The binder covers a face of the YHS domain protein from Pirellulaceae made of β-strands and neighboring loops, where aromatic and aliphatic side chains lie among polar and charged ones. The binder is a 120-residue nanobody (VHH), and both chains are numbered sequentially, without an antibody numbering scheme. All structures are computed models, and all outcomes are computational predictions of binding that no experiment has tested.

Target sequence: MFISRSFWFGACLLSLFAIASSGFAETPVEDAVESPSAADQIKGDWVQYRDTANGRYMMIKQHLGDRTILTTYDPNKVAIYSHQSDYVVDDAGDIPVFRYKNKVVRIGPNAGAEDAREHAYHFRVVDDKFYELHGMLPDAEHPPRMTVWERLKVHPIENPAESLQRGK

Starting nanobody: QVQLQESGGGLVQPGGSLRLSCAASGSISRLNVMGWYRQDPGKGRELVALIFSDGSTFYAGSVKGRFTISRDNAKNTVYLEMSSLKPEDTAVYYCNALRITEGADLEEFWGQGTQVTVSS

A model of the two together, with the target as the first chain:
């Protein structure tokens, strides 16, 4: 941070623009706009789709404070799997690392299952895509693998109570 | 990897019954969705029935009331019990399964198929 990033810093034109939501003096600067932290970049909701023989499944990953929640919906928008874990972002190295632990399965055939172990992967957020880069940490036993999530900007599942229409 | 193997197909007369079985190489209790599909030559696979991990089921309209999907976790097997069979039920029947892994991977597995022929 530039200077404890107090906005009163004397070399002022180094300032981050982010501020200010209020009426401000303008010294527009082309200086380096400080990017959001890796932890800030992953906040919000992310989506993947998978097409299967019985339709399109939707997977939503949510980063809420220090929790990550992953939910899979079937083609009728019924949640058929969900788990959540504690997470932190480790931004000390060249590429940020997502570390998670204490997984609990909430929905699915193994609902109630717990995994206290810590797992991790490298990641990058570029534009509205979240790249998970697996197999790149020390002791990886498998080739590197990547998966990509898109930022979910609008139209979350609404009123879940009205979306459940699956019969026996 | 999950491997699925169908059995129980064969030749039956109209009005007859068959039970198809789908044996899995792993525990079916960890599979999120299993189902049966059927295919005529030169056409796409058509959904017949689904069973979800919570026990709920779906059936194609053309088979509802005649076919029953079920699972037996102890035998790692999903069944399709077919009754009141019609010539239009003639097809290769495929077992299908979906597994959701950590990290949101959704894996889809298929069996090799078993032939059902309903012939008058």
């Amino acid at each position: 941070m530039f200077i404890s990033r107090s906005f009163w810093f004397g070399a002022c034109l180094l300032s981050l623009f982010a501020i200010a939501s209020s009426g401000f003096a303008e010294t527009p600067v082309e200086d380096a706009v400080e990017s959001p932290s890796a932890a800030d970049q992953i906040k919000g909701d992310w989506v993947q789709y998978r097409d299967t023989a019985n339709g399109r499944y939707m997977m939503i990953k949510q980063h809420l404070g220090d929790r990550t929640i992953l939910t899979t919906y079937d083609p009728n928008k019924v949640a058929i799997y969900s788990h959540q874990s504690d997470y932190v972002v480790d931004d000390a190295g060249d590429i940020p690392v997502f570390r998670y632990k204490n997984k609990v399965v909430r929905i699915g055939p193994n609902a109630g299952a717990e995994d206290a172990r810590e797992h991790a992967y490298h990641f990058r957020v570029v534009d509205d895509k979240f790249y998970e880069l697996h197999g790149m940490l020390p002791d990886a036993e498998h080739p590197p693998r990547m998966t990509v999530w898109e930022r979910l900007k609008v139209h979350p599942i609404e009123n879940p109570a009205e979306s459940l229409q699956r019969g026996k | 990897q999950v491997q699925l193997q169908e059995s129980g197909g064969g030749l039956v007369q109209p009005g007859g019954s068959l039970r198809l079985s789908c044996a899995a190489s792993g525990s079916i209790s960890r599979l999120n969705v299993m189902g049966w599909y059927r295919q005529d030559p030169g056409k796409g696979r058509e959904l017949v029935a689904l069973i979800f991990s919570d026990g709920s089921t779906f059936y194609a309209g053309s088979v509802k009331g005649r076919f029953t999907i079920s699972r037996d976790n102890a035998k790692n097997t999903v069944y399709l019990e077919m009754s009141s069979l019609k010539p239009e039920d003639t097809a290769v029947y495929y077992c299908n399964a979906l597994r959701i892994t950590e990290g949101a991977d959704l894996e889809e597995f298929w069996g090799q198929g078993t032939q059902v022929t309903v012939s008058s």

At the start, the binder's CDR3 lies across target strand residues R50, Y57, T72, I80 and Y81, while CDR1 and CDR2 reach target P109, and CDR2 also meets I80 and R166. Each variant is built on and compared with the template, the best design so far. Replacements always refer to the binder.

With T57N in CDR2 and I100F and E102Y in CDR3, the modelled interface deteriorates sharply. The template's I100 rests against target T72, I80 and Y81, while its T57 and E102 only graze the target. The variant has no reliable modelled placement, so its contacts cannot be read. Phenylalanine may be too bulky at position 100, but that is a guess. The template stays.

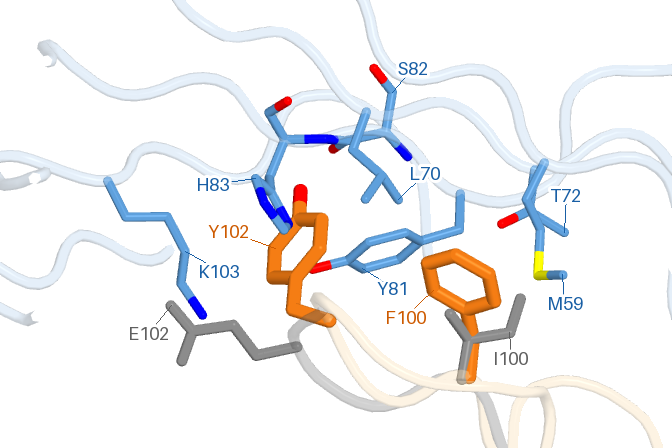
I100F and E102Y, overlaid on the template's pose near target T72, Y81 and H83, with old side chains gray, new ones orange and target residues blue. Throughout, dashed lines are the polar contacts of just the one model drawn; only those that persist from model to model count as bonds in the text.

Combining F52Y in CDR2 with I100V and L106I in CDR3 gives a variant expected to be a much stronger binder. F52 lay against target I80 and R166; Y52 keeps I80, adds V78 and hydrogen-bonds to D74. Tyrosine plausibly suits this spot by offering a ring to the aliphatic residues and a hydroxyl to the carboxylate. V100 and I106 keep their predecessors' partners, the latter against target R50 and Y57. Binder N32 gains a hydrogen bond to the target I80 backbone and V33 settles against I80, although binder Y37 and L50 lose contacts around target A53 and N54. No single replacement can take the credit, and all three enter the template.

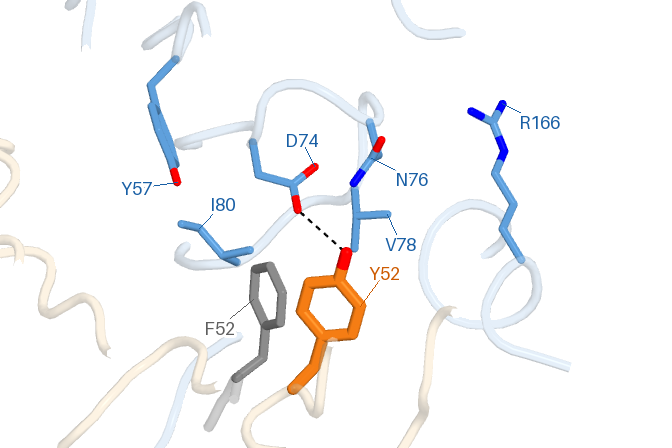
F52Y beside target D74, V78 and I80.

R30V and V33W in CDR1, together with S56A in CDR2, make the modelled interaction weaker. Position 30 still only brushes target P109, and A56 gives up a faint contact with target L164. W33 keeps target I80 and reaches N54, but a salt bridge from binder D105 to target R50 disappears. The large indole may unsettle neighboring contacts. None is kept.

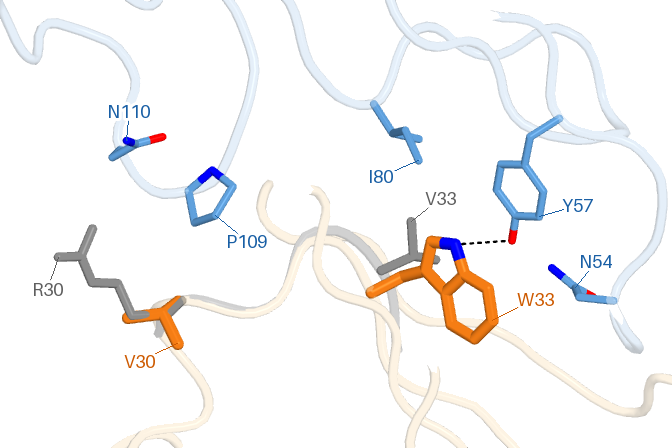
V33W and R30V with target N54, I80 and P109.

A variant carrying S29W in CDR1 and S53L and S56M in CDR2 is expected to be a weaker binder. W29, like the serine, hardly reaches target P109. L53 extends its contact from target P109 to G108, and M56 now lies against target V78 and R166. These added contacts do not explain the decline, and the template is unchanged.

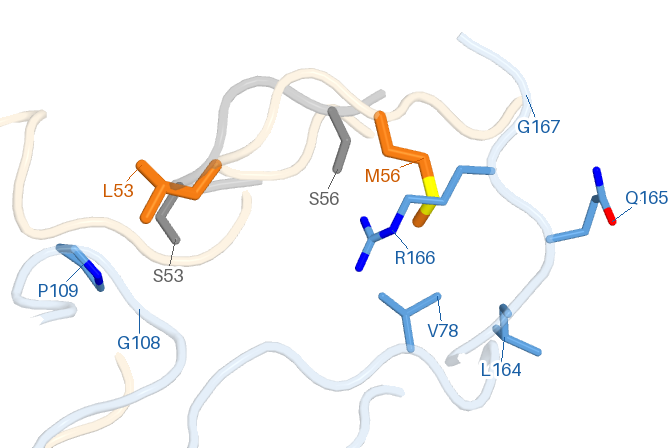
S53L and S56M near target V78, G108, P109 and R166.

L98I, alone in CDR3, improves the modelled interface. Both side chains sit against target Y57, so no new partner accounts for the gain. Isoleucine branches closer to the backbone and may fit the ring better or steady the strand. I98 joins the template.

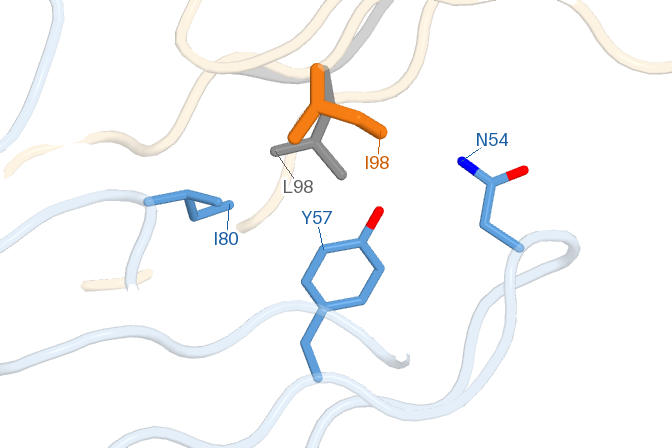
L98I next to target Y57.

The modelled interaction gets weaker with N32S in CDR1 plus S53V and D54Q in CDR2. S32 preserves the hydrogen bond to the target I80 backbone but no longer touches P109, and V53 meets target G108 and P109 as serine did. Neutral Q54 loses the salt bridge that D54 made with target R166, and binder T57 loses a backbone bond to target G167. These losses may outweigh new contacts with target L70, N76 and N110. The variant is dropped.

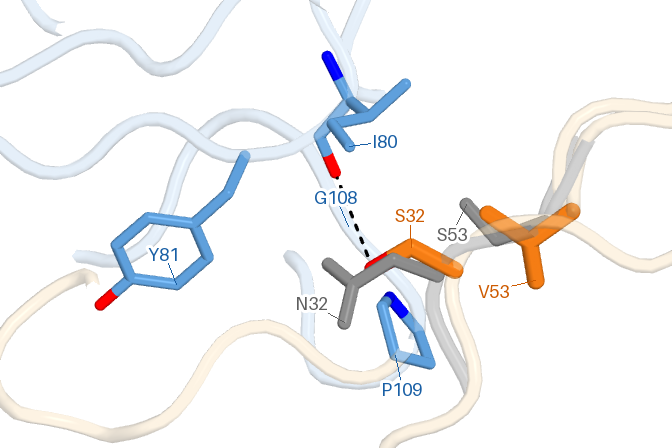
N32S and S53V beside target I80, G108 and P109.

Introducing L31I in CDR1, S56D in CDR2 and I98W in CDR3 yields what is expected to be a far weaker binder. Position 31 remains at the edge of target P109. D56 still touches target R166 but loses serine's hydrogen bond to it and the contact with K168. W98 spreads from target Y57 onto T52, while binder N96 and E108 both lose hydrogen bonds to target N54. Crowding by tryptophan is one possible cause. The template stands.

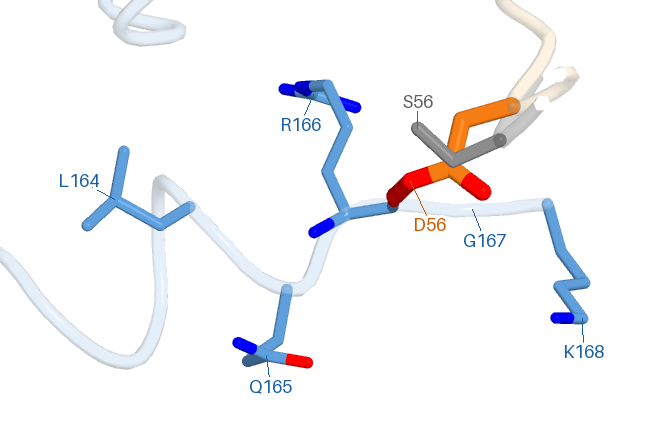
S56D near target R166 and K168.

S53A in CDR2, with N96E and E108D in CDR3, leaves the modelled interface about as good as before. A53 retains target G108 and P109, and E96 keeps the hydrogen bond to target N54 while adding packing there. The shorter D108 loses glutamate's hydrogen bonds to target T52 and N54. Either the gain and loss cancel or those bonds matter little. Nothing is carried forward.

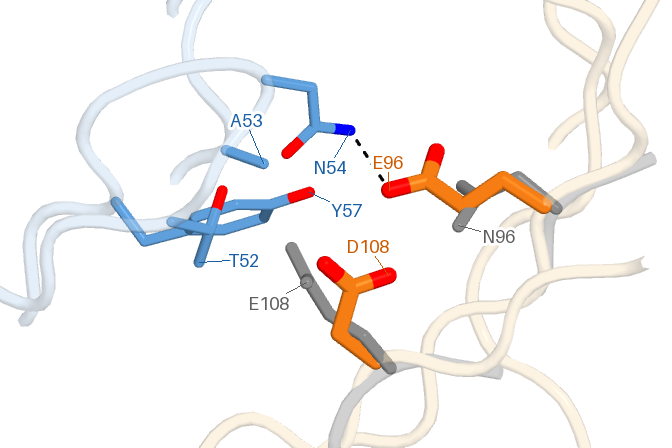
E108D and N96E around target T52 and N54.

When Y52S and D54N in CDR2 accompany E102H in CDR3, the modelled interaction gets much weaker. Serine loses all of Y52's contacts with target D74, V78 and I80, and binder N54 cannot maintain the salt bridge to target R166. Position 102 has no lasting contact either way, so the CDR2 losses are the likelier cause, though their shares are unknown. The template is retained.

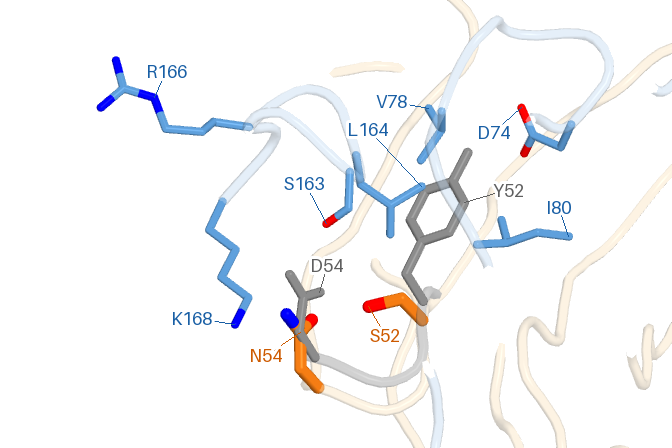
Y52S and D54N with target D74, V78, I80 and R166.

E102P in CDR3 makes no appreciable difference to the modelled interaction. Neither residue stays in contact with the target, and the loop appears to tolerate proline's restricted backbone. The template keeps E102.

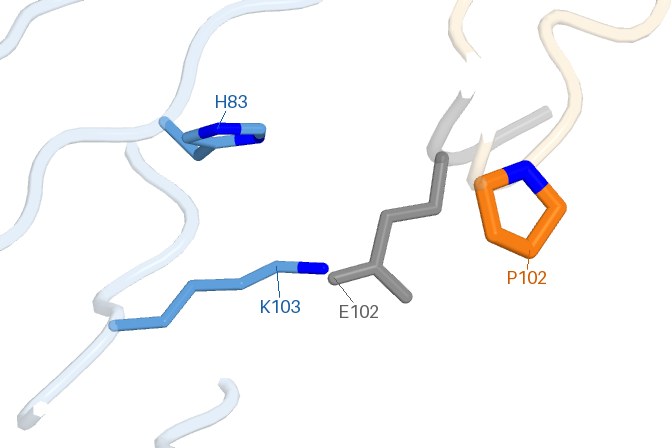
E102P near target H83 and K103.

The CDR3 variant D105T is expected to bind about as well as the template. In this comparison D105 only skims target R50, and threonine makes no persistent contact. The salt bridge seen in some models thus seems intermittent and dispensable here. D105 stays.

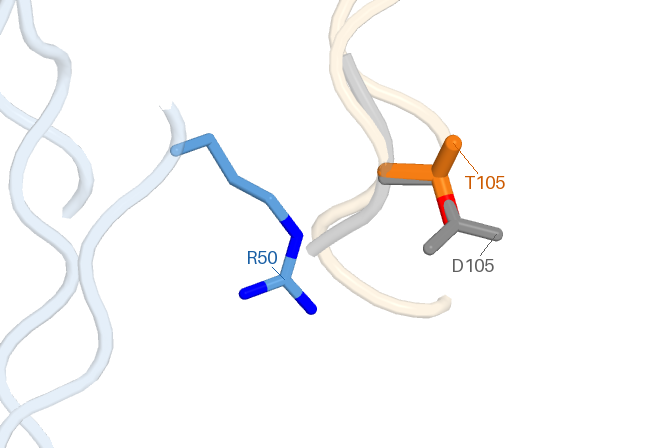
D105T beside target R50.

The modelled interface deteriorates with L31A and N32L in CDR1 and S56N in CDR2. A31 remains marginal to target P109. Leucine has no side-chain group to replace N32's hydrogen bond to the target I80 backbone, and it also leaves I80 and P109. N56 touches target R166 without serine's hydrogen bond. The nanobody shifts, gaining contacts at target T52 and A53 while binder V33 leaves target I80 and Y52 leaves V78. The lost polar bonds may have helped position it. These replacements are discarded.

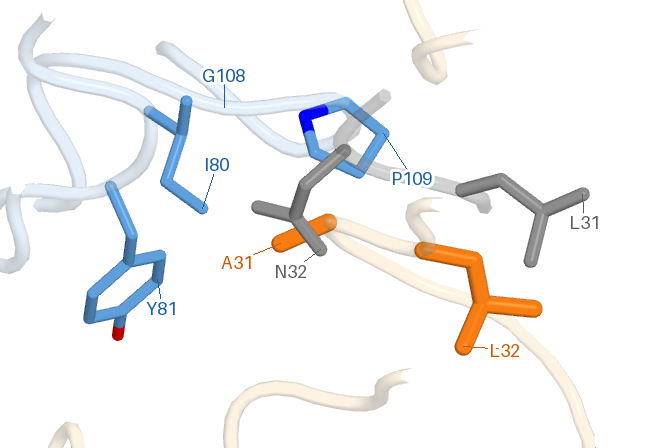
N32L and L31A near target I80 and P109.

With T57I in CDR2, the modelled interaction is essentially unchanged. Threonine's hydrogen bonds to the target G167 backbone vanish, as do binder F58's contact with target N76 and E108's bond to target N54. These links apparently contribute little. T57 remains.

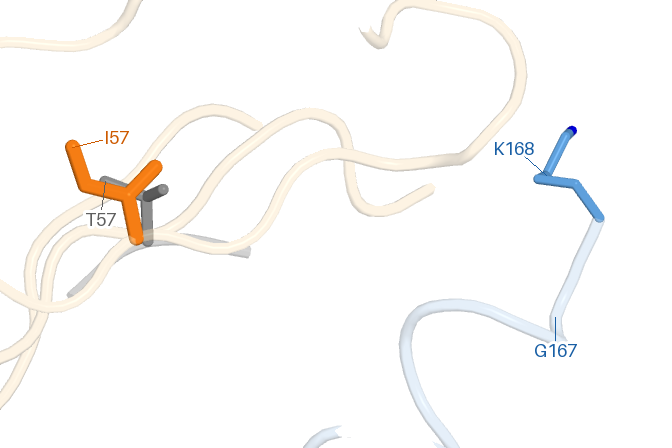
T57I near target G167 and K168.

R30S in CDR1, joined by T101R and A104G in CDR3, produces a variant expected to be a stronger binder. Position 30 stays peripheral to target P109, and position 101 has no regular partner before or after. A104 merely grazed target M59 and L70, whereas the G104 backbone hydrogen-bonds to target T72. The binder I106 backbone also gains a bond to target R50, while T57 loses one to target G167. Glycine may let the loop settle closer to the strands, although it is not tested alone. All three enter the template.

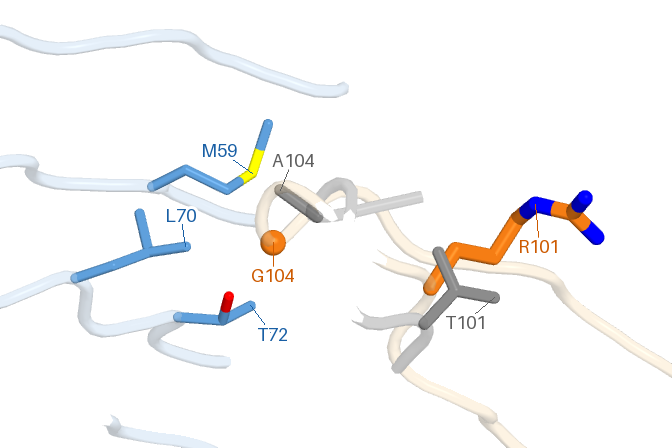
A104G and T101R with target M59, L70 and T72.

Making S29Q in CDR1, Y52R in CDR2 and G104N in CDR3 weakens the modelled interaction. Position 29 still scarcely meets target P109. R52 forms a salt bridge with target D74 and keeps V78 and I80. N104 rests on target M59, and the backbone bond to target T72 passes to binder G103, while D105 loses its salt bridge to target R50. With so much preserved, the cause is unclear; tyrosine's ring or glycine's flexibility may be missed. The template holds.

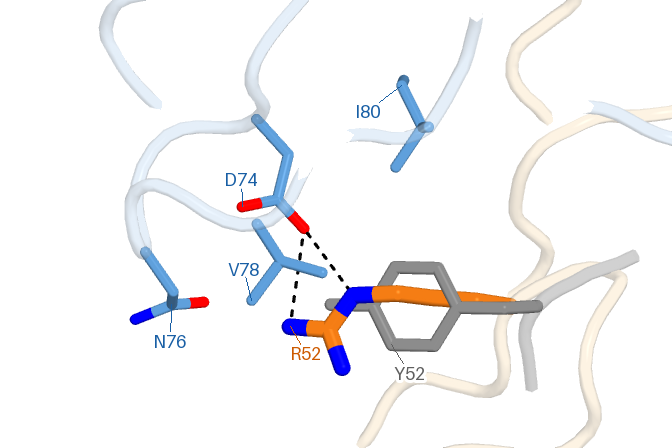
Y52R beside target D74, V78 and I80.

The best design overall carries R30S, F52Y, L98I, I100V, T101R, A104G and L106I. Its interface is modelled with confidence, and it is expected to be a much stronger binder than the starting nanobody.

Final nanobody: QVQLQESGGGLVQPGGSLRLSCAASGSISSLNVMGWYRQDPGKGRELVALIYSDGSTFYAGSVKGRFTISRDNAKNTVYLEMSSLKPEDTAVYYCNAIRVREGGDIEEFWGQGTQVTVSS

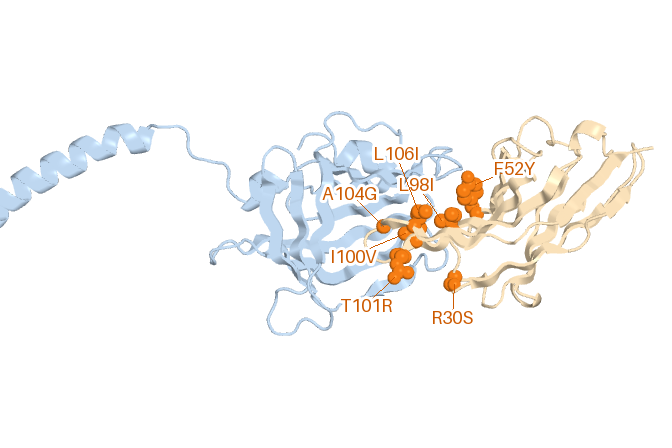
The whole final complex, with the target pale blue, the binder pale orange and side chains that differ from the start as orange spheres.

The predictions favor a binder that surrounds target I80 and covers Y57 with modest hydrophobic side chains. Binder Y52 pairs ring packing on target V78 and I80 with a hydrogen bond to D74, and a polar residue at binder position 32 bonds to the I80 backbone. Branched aliphatic residues suit binder positions 33 and 100 against target I80, and 98 and 106 against target Y57; isoleucine at 98 is the only gain isolated to one replacement. Glycine at binder 104 accompanies backbone bonds to target T72 and R50. Binder positions 57, 102 and 105 each tolerate the single replacement tested alone. The models argue against large aromatics at binder 33, 98 or 100, serine or arginine at 52, leucine at 32, and removing the charge at 54, although each of these cautions comes from variants with several replacements.